# Designing a minibinder for a DUF4258 domain-containing protein

The target is a DUF4258 domain-containing protein from Bdellovibrionales.

Target sequence: MPIKKVTVIQDVITALEGGALIPSKHALLQMKERNIDLSDVEEAVYRAVREEQKDSLTEQGMDWKYAIRGMNDNGDKDLRLVVVYLDAPKMLLVTAIDKNK

Starting binder: DESEEEKELLIMLLMWLARQLARASGLSPSEERSLFEELRKFAESSRGDPEVLNEVKKALEKYASSPATFVDALAAFLEDQ

A model of the two together, with the target as the first chain:
Amino acid sequence: MPIKKVTVIQDVITALEGGALIPSKHALLQMKERNIDLSDVEEAVYRAVREEQKDSLTEQGMDWKYAIRGMNDNGDKDLRLVVVYLDAPKMLLVTAIDKNK
Amino acid sequence: DESEEEKELLIMLLMWLARQLARASGLSPSEERSLFEELRKFAESSRGDPEVLNEVKKALEKYASSPATFVDALAAFLEDQ
Repeated sequence: MPIKKVTVIQDVITALEGGALIPSKHALLQMKERNIDLSDVEEAVYRAVREEQKDSLTEQGMDWKYAIRGMNDNGDKDLRLVVVYLDAPKMLLVTAIDKNK
Repeated sequence: DESEEEKELLIMLLMWLARQLARASGLSPSEERSLFEELRKFAESSRGDPEVLNEVKKALEKYASSPATFVDALAAFLEDQ
């Protein structure tokens, strides 16, 4: 079982600020379907806490998918964001869900 | 129609990546708007043309010295079926 990272929220913030937080096509589709924009994601990242019980392994079992949870600035969207580490400093956003919907 | 959906997702990706590049490179608001317009123009005119990636790379190099993450993300999106 791969070792879990413990600095996930800080690493996501670093990726976001460094231009290295990349959405998958699946995440973009979820955002479109749920009217989540980039501002909602950015705002949620800065408010995020770990949702460790929602962490899971990738299909190949070689990496962890990490869940974080945060609200946007307006407070109308409560986002679960799921990320995977790529080649540092890049991170992939694989899931974006608004729990208020 | 999936072709229109793919175009919408491509535009979303380009706007996402342009915003991140603008933040990382310290672009002015006018430079950011110019970058978005150039990328939107390529996305709207693209018909799966292999030249789209090259033109996007040229536009990014105008505003940033190292767009590798952006180009890699775009290339991965275009190859995903």

All structures and binding changes here are computed, not measured, and reflect how a structure prediction model rates each variant's interface.

## The binder's first helix

The first variant is E6→D + L9→F + Q20→S. In the starting binder, E6 forms a salt bridge with target K25, L9 rests against target K25, L28, L29 and K32, and Q20 lies over target G19 and L21, hydrogen-bonding to the backbone of A20 and L21. The variant is expected to be a much weaker binder. The model cannot place it reliably. Two shortened side chains may fall short of their partners, or the ring may fit poorly.

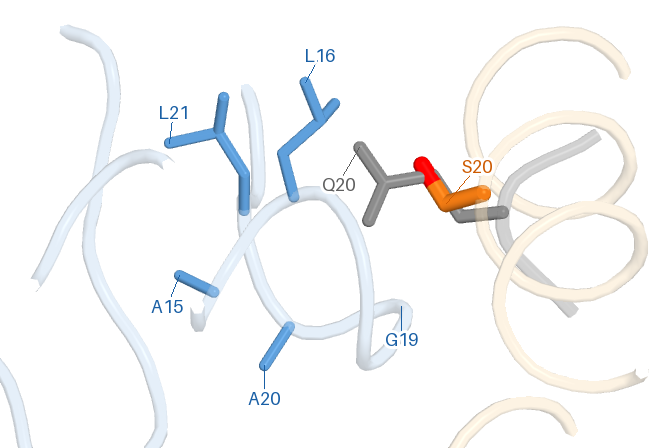
Q20→S near target G19, A20 and L21, with the old side chain gray, the new one orange and target residues blue. Only one of the repeated predictions is pictured each time, with dashes for its possible hydrogen bonds; the text goes by what most predictions agree on, which may be fewer bonds.

E6→D + E8→R + L13→D + F77→M alters the binder's salt bridges to target K25 (from E6) and K32 (from E8), along with L13's contact with target P23 and L28 and F77's with K25. Expect a far weaker binder here. No dependable pose emerges, plausibly because aspartate brings charge into a nonpolar patch while arginine faces a lysine.

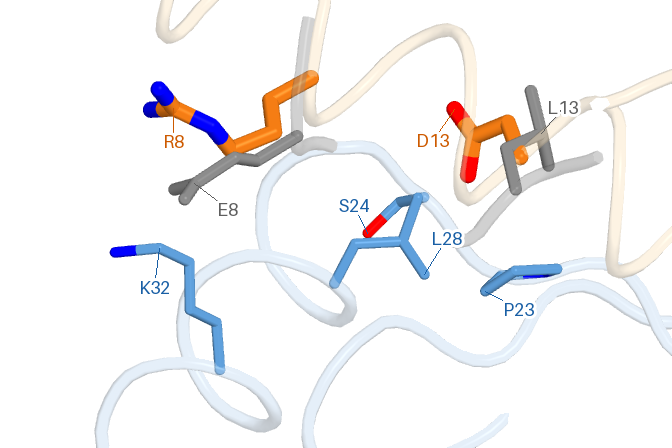
L13→D and E8→R near target P23, L28 and K32, with the variant laid onto the earlier design's pose.

## The edges near target E42 and K25

In R23→F + D80→A, the binder gives up R23, which pairs with target E42, and D80, whose backbone hydrogen-bonds to target K25. This is expected to be a weaker binder. F23 lies against target E17 instead, and A80 makes no lasting contact. Losing polar links at both edges may explain it.

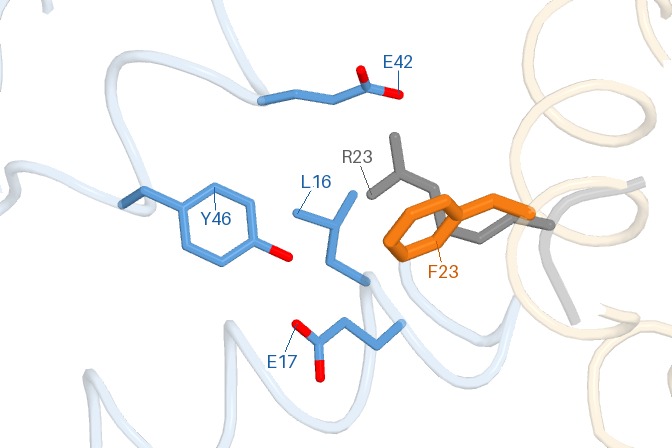
R23→F near target L16, E17, E42 and Y46.

R23→N + A76→R + D80→E changes the same two positions, plus binder A76, which has no stable target contact. The prediction is a stronger binder, and it becomes the incumbent. N23 only grazes target E42, so that salt bridge appears dispensable. R76 reaches target L86, while E80 keeps the backbone bond to target K25, lies along S24 and K25, and adds hydrogen bonds to the backbone of K25 and H26. Glutamate's extra reach probably suits the start of this target helix, where backbone NH groups welcome an acid, though its contribution is not isolated.

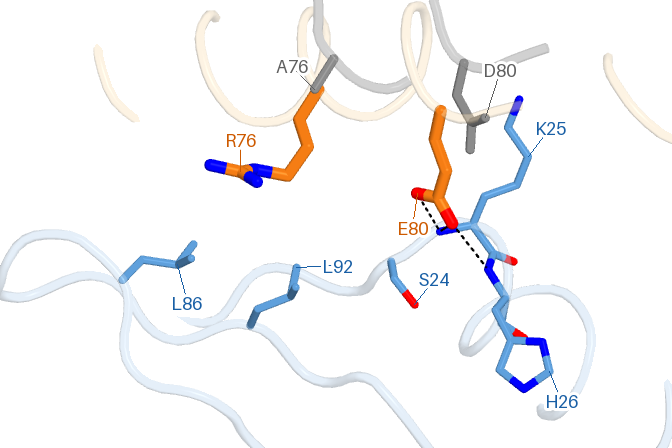
D80→E and A76→R near target S24, K25, H26 and L86.

## The surface around target L21, P23 and L28

Next is L13→I + N23→S + F77→I. Binder L13 touches target P23 and L28, N23 skims target E42, and F77 covers target K25 and L28, with a backbone hydrogen bond to K25. A much weaker binder is expected, and the model finds no convincing arrangement. Isoleucine branches close to the backbone and may fill this surface less well than leucine or phenylalanine.

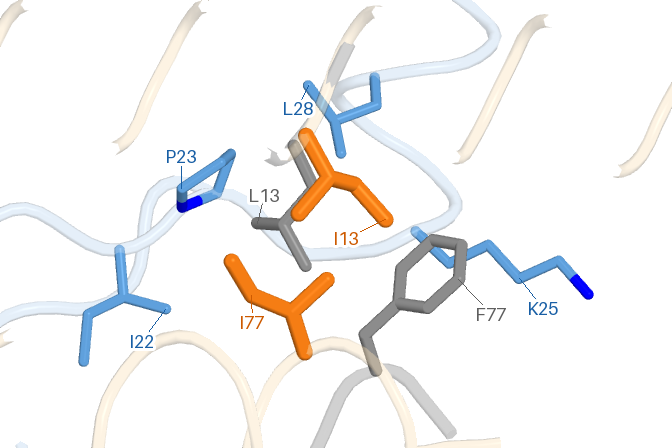
F77→I and L13→I near target I22, P23, K25 and L28.

L13→F + Q20→M revisits binder L13, along with Q20, which contacts target L16, G19 and L21 and hydrogen-bonds to the backbone of A20 and L21. This pair is expected to make a stronger binder, and both replacements carry forward. F13 adds target I22 to its contacts with P23 and L28. M20 keeps glutamine's packing partners without the hydrogen bonds. Elsewhere, binder W16 reaches target L28 and N23 bonds to the backbone of target L16, although binder R19 loses a hydrogen bond to target S39. Fuller nonpolar coverage likely outweighs the lost polar links.

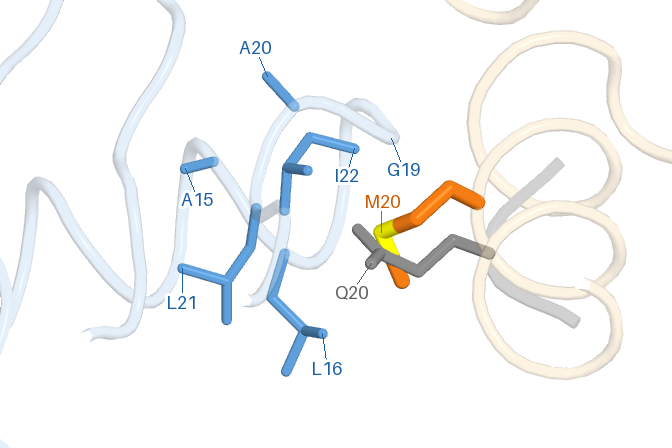
Q20→M near target L16, G19, A20 and L21.

## The rim near target G18, L29 and K32

In E8→D + A24→N + P67→V + T69→P, binder E8 starts out paired with target K32, A24 brushes target G18 and G19, T69 brushes target K90, and P67 has no regular partner. The result is expected to be a stronger binder and takes over as the incumbent. D8 touches target K32 without a salt bridge, N24 hydrogen-bonds to the backbone of target G18, and binder E5 picks up target L29. Neither V67 nor P69 holds a target contact, though proline might steady the start of the binder's fourth helix. The contacts do not single out a cause.

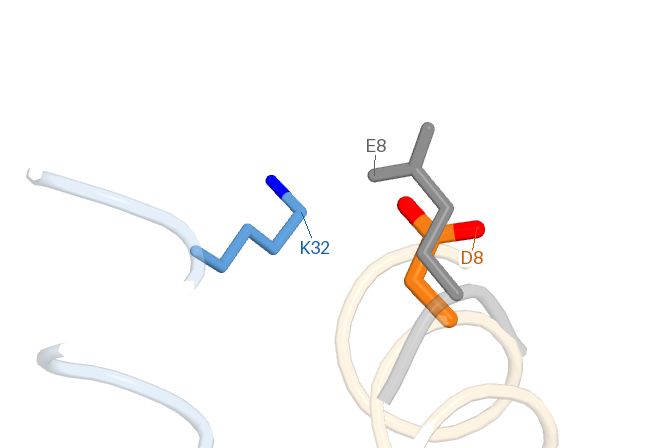
E8→D beside target K32.

N24→A + P29→G + F42→V removes the binder side chain that bonds to target G18 and changes two with no consistent target contact. The variant is expected to bind about as well as the incumbent, which stays. A24 just skims target G18 and G19, and binder G29 and V42 make no stable contacts, suggesting that the hydrogen bond adds little.

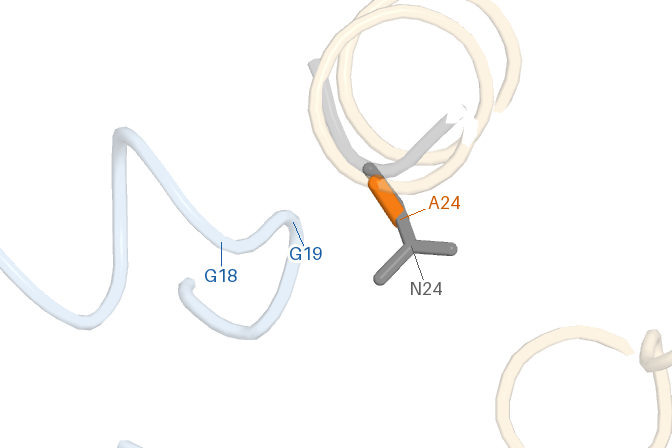
N24→A near target G18 and G19.

E5→L + A22→Q changes binder E5, which leans on target L29, and A22, which does not regularly meet the target. The model points to a much weaker binder. L5 touches both target L29 and K32, and Q22 finds no partner. Binder F77 loses its backbone bond to target K25, but R76 and E80 gain contacts, so the interface offers no clear explanation.

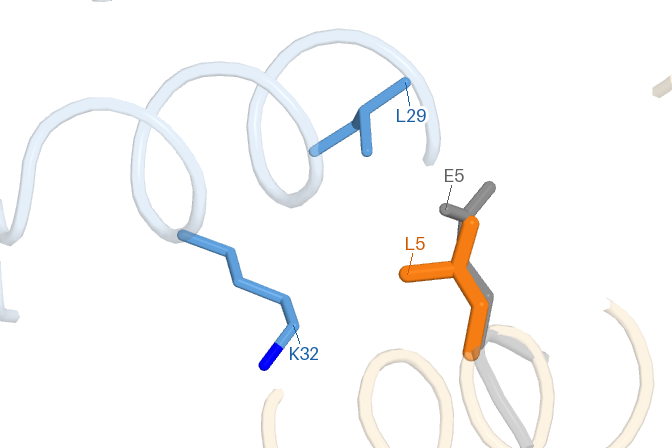
E5→L near target L29 and K32.

E5→L + N24→A combines the replacement beside target L29 with removal of the bond to target G18. Expected binding is essentially unchanged, and the incumbent stays. L5 again meets target L29 and K32, while A24 grazes target E17, G18 and G19. Since leucine is tolerated here, A22→Q becomes the likelier cause of the previous drop, perhaps through crowding within the binder.

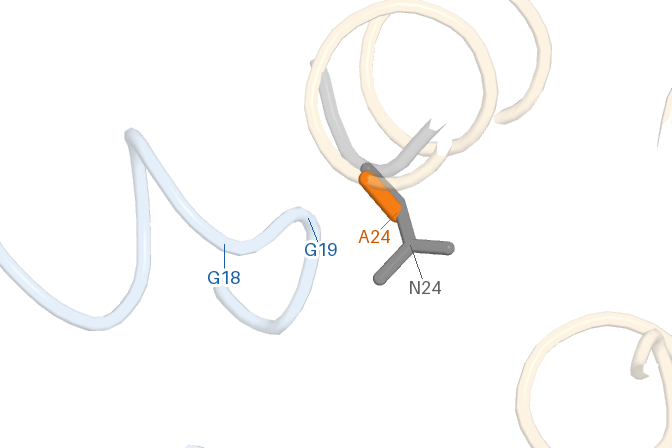
N24→A alongside target G18 and G19.

## The region around target L38 and E42, and outlying positions

In L17→R + R19→A + F70→L + Q81→E, binder R19 lies against target L38 and forms a salt bridge with E42. Binder L17, F70 and Q81 only brush target I22, G19 and K25, respectively. This variant is expected to be a far weaker binder, with no trustworthy pose. Alanine cannot reproduce arginine's reach or charge, and a new charge at position 17 may disturb nonpolar packing.

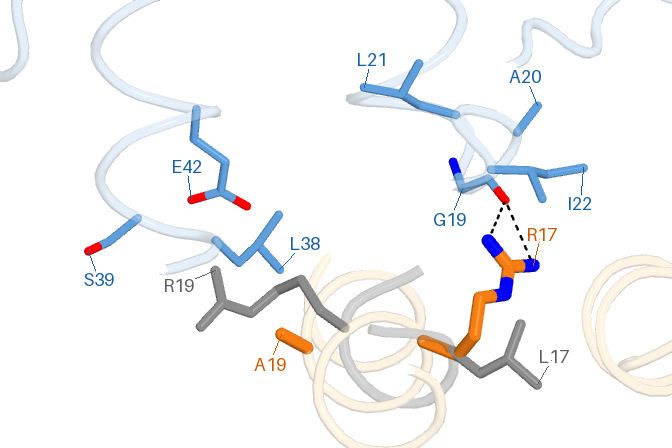
R19→A and L17→R near target L21, I22, L38 and E42.

N24→A + S66→N + A75→E again removes the bond to target G18, alongside two binder residues without stable target contacts. It should be neither a stronger nor a weaker binder, by the prediction, and is not adopted. A24 lightly touches target E17, G18 and G19, while N66 and E75 find no partners. The bond again looks optional.

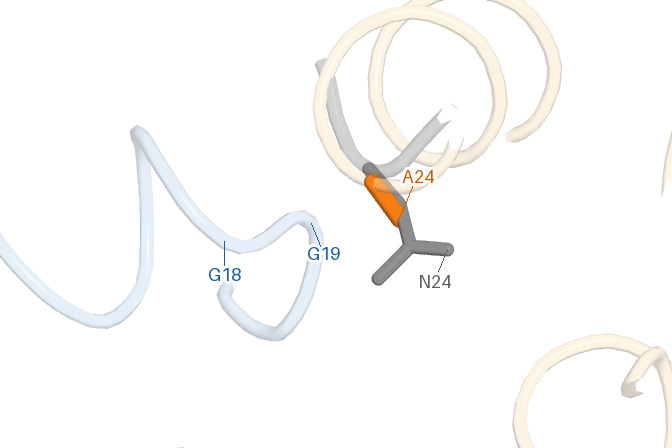
N24→A next to target G18 and G19.

Now consider W16→M + M20→Q + F77→Y + E80→Q. Binder W16 hydrogen-bonds to the backbone of target L21 and nestles among L21, P23, L28, M31, L38, V41 and L93. M20 covers target L16, G19 and L21, F77 and E80 both bond to target K25, and they also touch L28 and S24, respectively. A much weaker binder is expected. M16 retains only target L21, P23 and L38 and loses the hydrogen bond. Y77 keeps its packing but loses its backbone bond, and Q80 disengages. Q20 recovers its bonds to the target backbone, but these apparently cannot offset a poorly filled pocket and a loosened tail.

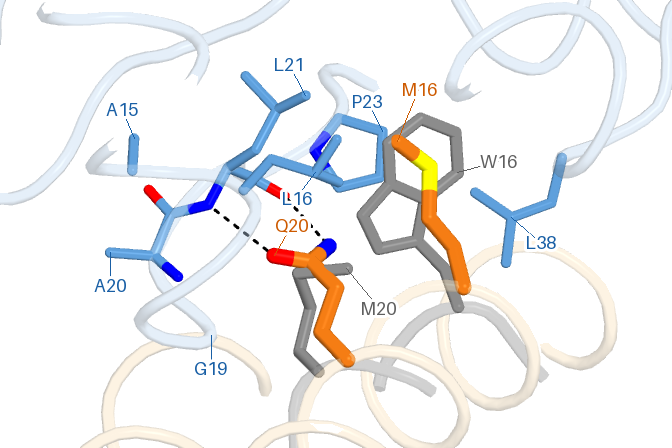
W16→M and M20→Q near target G19, L21, P23 and L38.

R40→A + P50→E changes residues in the binder's second and third helices that have no lasting target contact. The variant is expected to be a comparable binder, leaving the incumbent in place. Neither new side chain engages the target, which probably explains the tolerance.

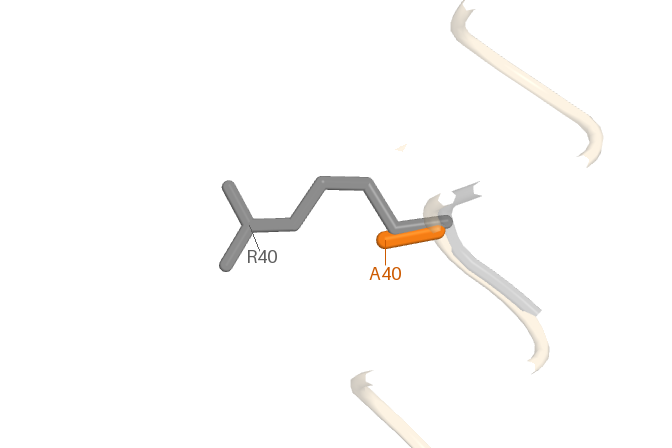
R40→A, with no target residue close enough to be drawn.

R19→P + N24→Q replaces the binder's link to target L38 and E42 and its hydrogen-bond partner for target G18. This one is expected to be a considerably weaker binder. Q24 keeps the G18 bond, but P19 merely grazes target L38 and has no salt bridge. Binder W16, M20 and N23 also lose their respective contacts with target L28, L21 and L16. Proline lacks a backbone NH and likely distorts the main binding helix.

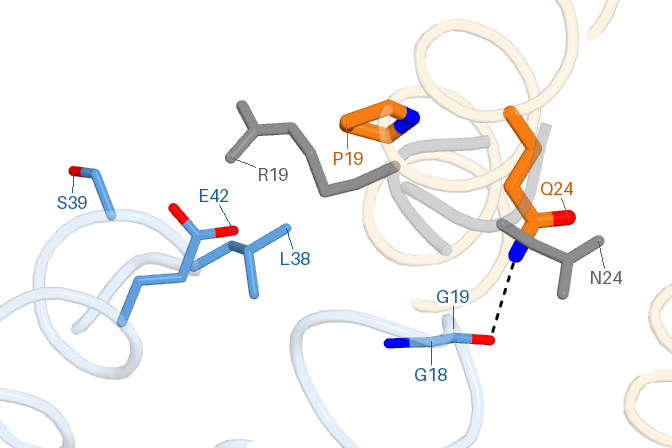
N24→Q and R19→P near target G18, L38 and E42.

## The face of the target's K25–K32 helix

In L9→F + L17→M + R19→S + E80→Y, binder L9 begins against target K25, L28 and L29, L17 skims target I22, R19 engages target L38 and E42, and E80 holds target S24 and K25. The expectation is a much weaker binder. F9 touches only target K25, S19 keeps L38 but loses the salt bridge, and M17 and Y80 have no consistent contacts. Binder E5, D8 and F13 also shed contacts. New hydrogen bonds from binder N23 and N24 seem unable to compensate for these scattered losses.

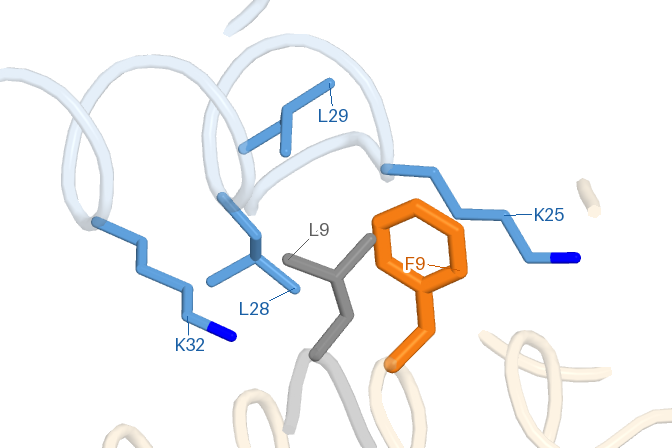
L9→F near target K25, L28, L29 and K32.

E6→K + L9→Q + M12→K changes the binder's salt-bridge partner for target K25, the leucine against target K25, L28 and L29, and the methionine against target L28 and K32. The variant is expected to be a far weaker binder, and the model cannot settle on a pose. The new lysines probably repel the target's own, while glutamine offers its leucines a poorer nonpolar surface.

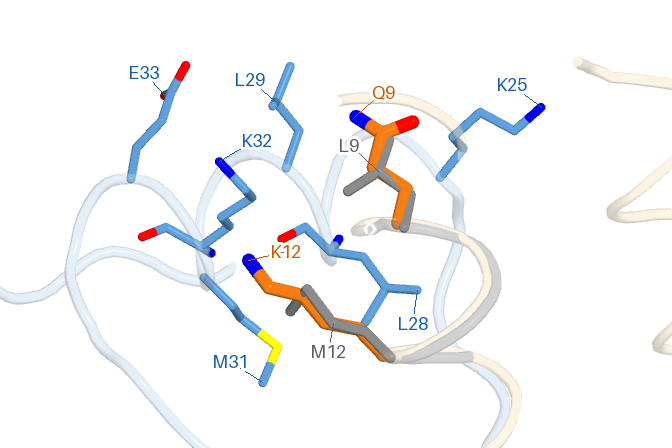
M12→K and L9→Q near target K25, L28, L29 and K32, with the variant laid onto the earlier design's pose.

## The whole interface

The best design carries E8→D + L13→F + Q20→M + R23→N + A24→N + P67→V + T69→P + A76→R + D80→E. It has a confidently modelled interface and is expected to be a much stronger binder than the starting design.

Final binder: DESEEEKDLLIMFLMWLARMLANNSGLSPSEERSLFEELRKFAESSRGDPEVLNEVKKALEKYASSVAPFVDALARFLEEQ

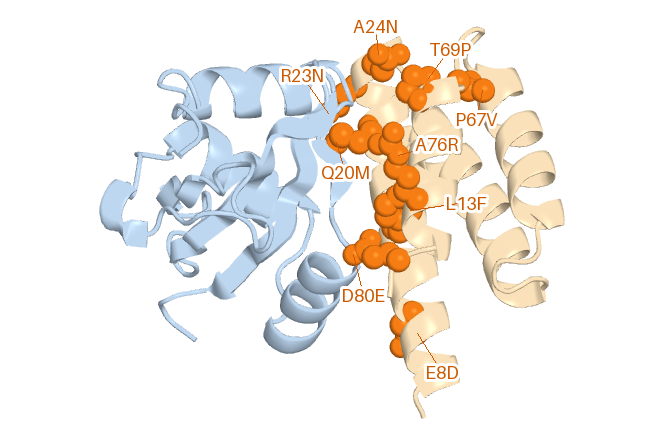
The final complex, with the target pale blue, the binder pale orange and side chains that differ from the start shown as orange spheres.

The predictions favor an unbroken first helix with a nonpolar face. Binder W16 fills the pocket around target L21, M31 and L38 and bonds to the backbone, flanked by L9, M12, F13 and M20, with F77 joining from the fourth helix. Around that center, they favor binder E6 opposite target K25, R19 reaching target L38 and E42, and E80 at the backbone of target K25. Binder positions 5 and 24 accept some variation, as do several outlying sites, and position 23 needs no salt bridge.

Because every variant combines replacements, these preferences are inferences. The predictions argue against charge in the nonpolar center, positive residues facing target K25 and K32, a smaller side chain at binder position 16 or 19, phenylalanine at 9, and proline within the binding helix. They also favor keeping binder A22 small, even though it has no stable contact with the target.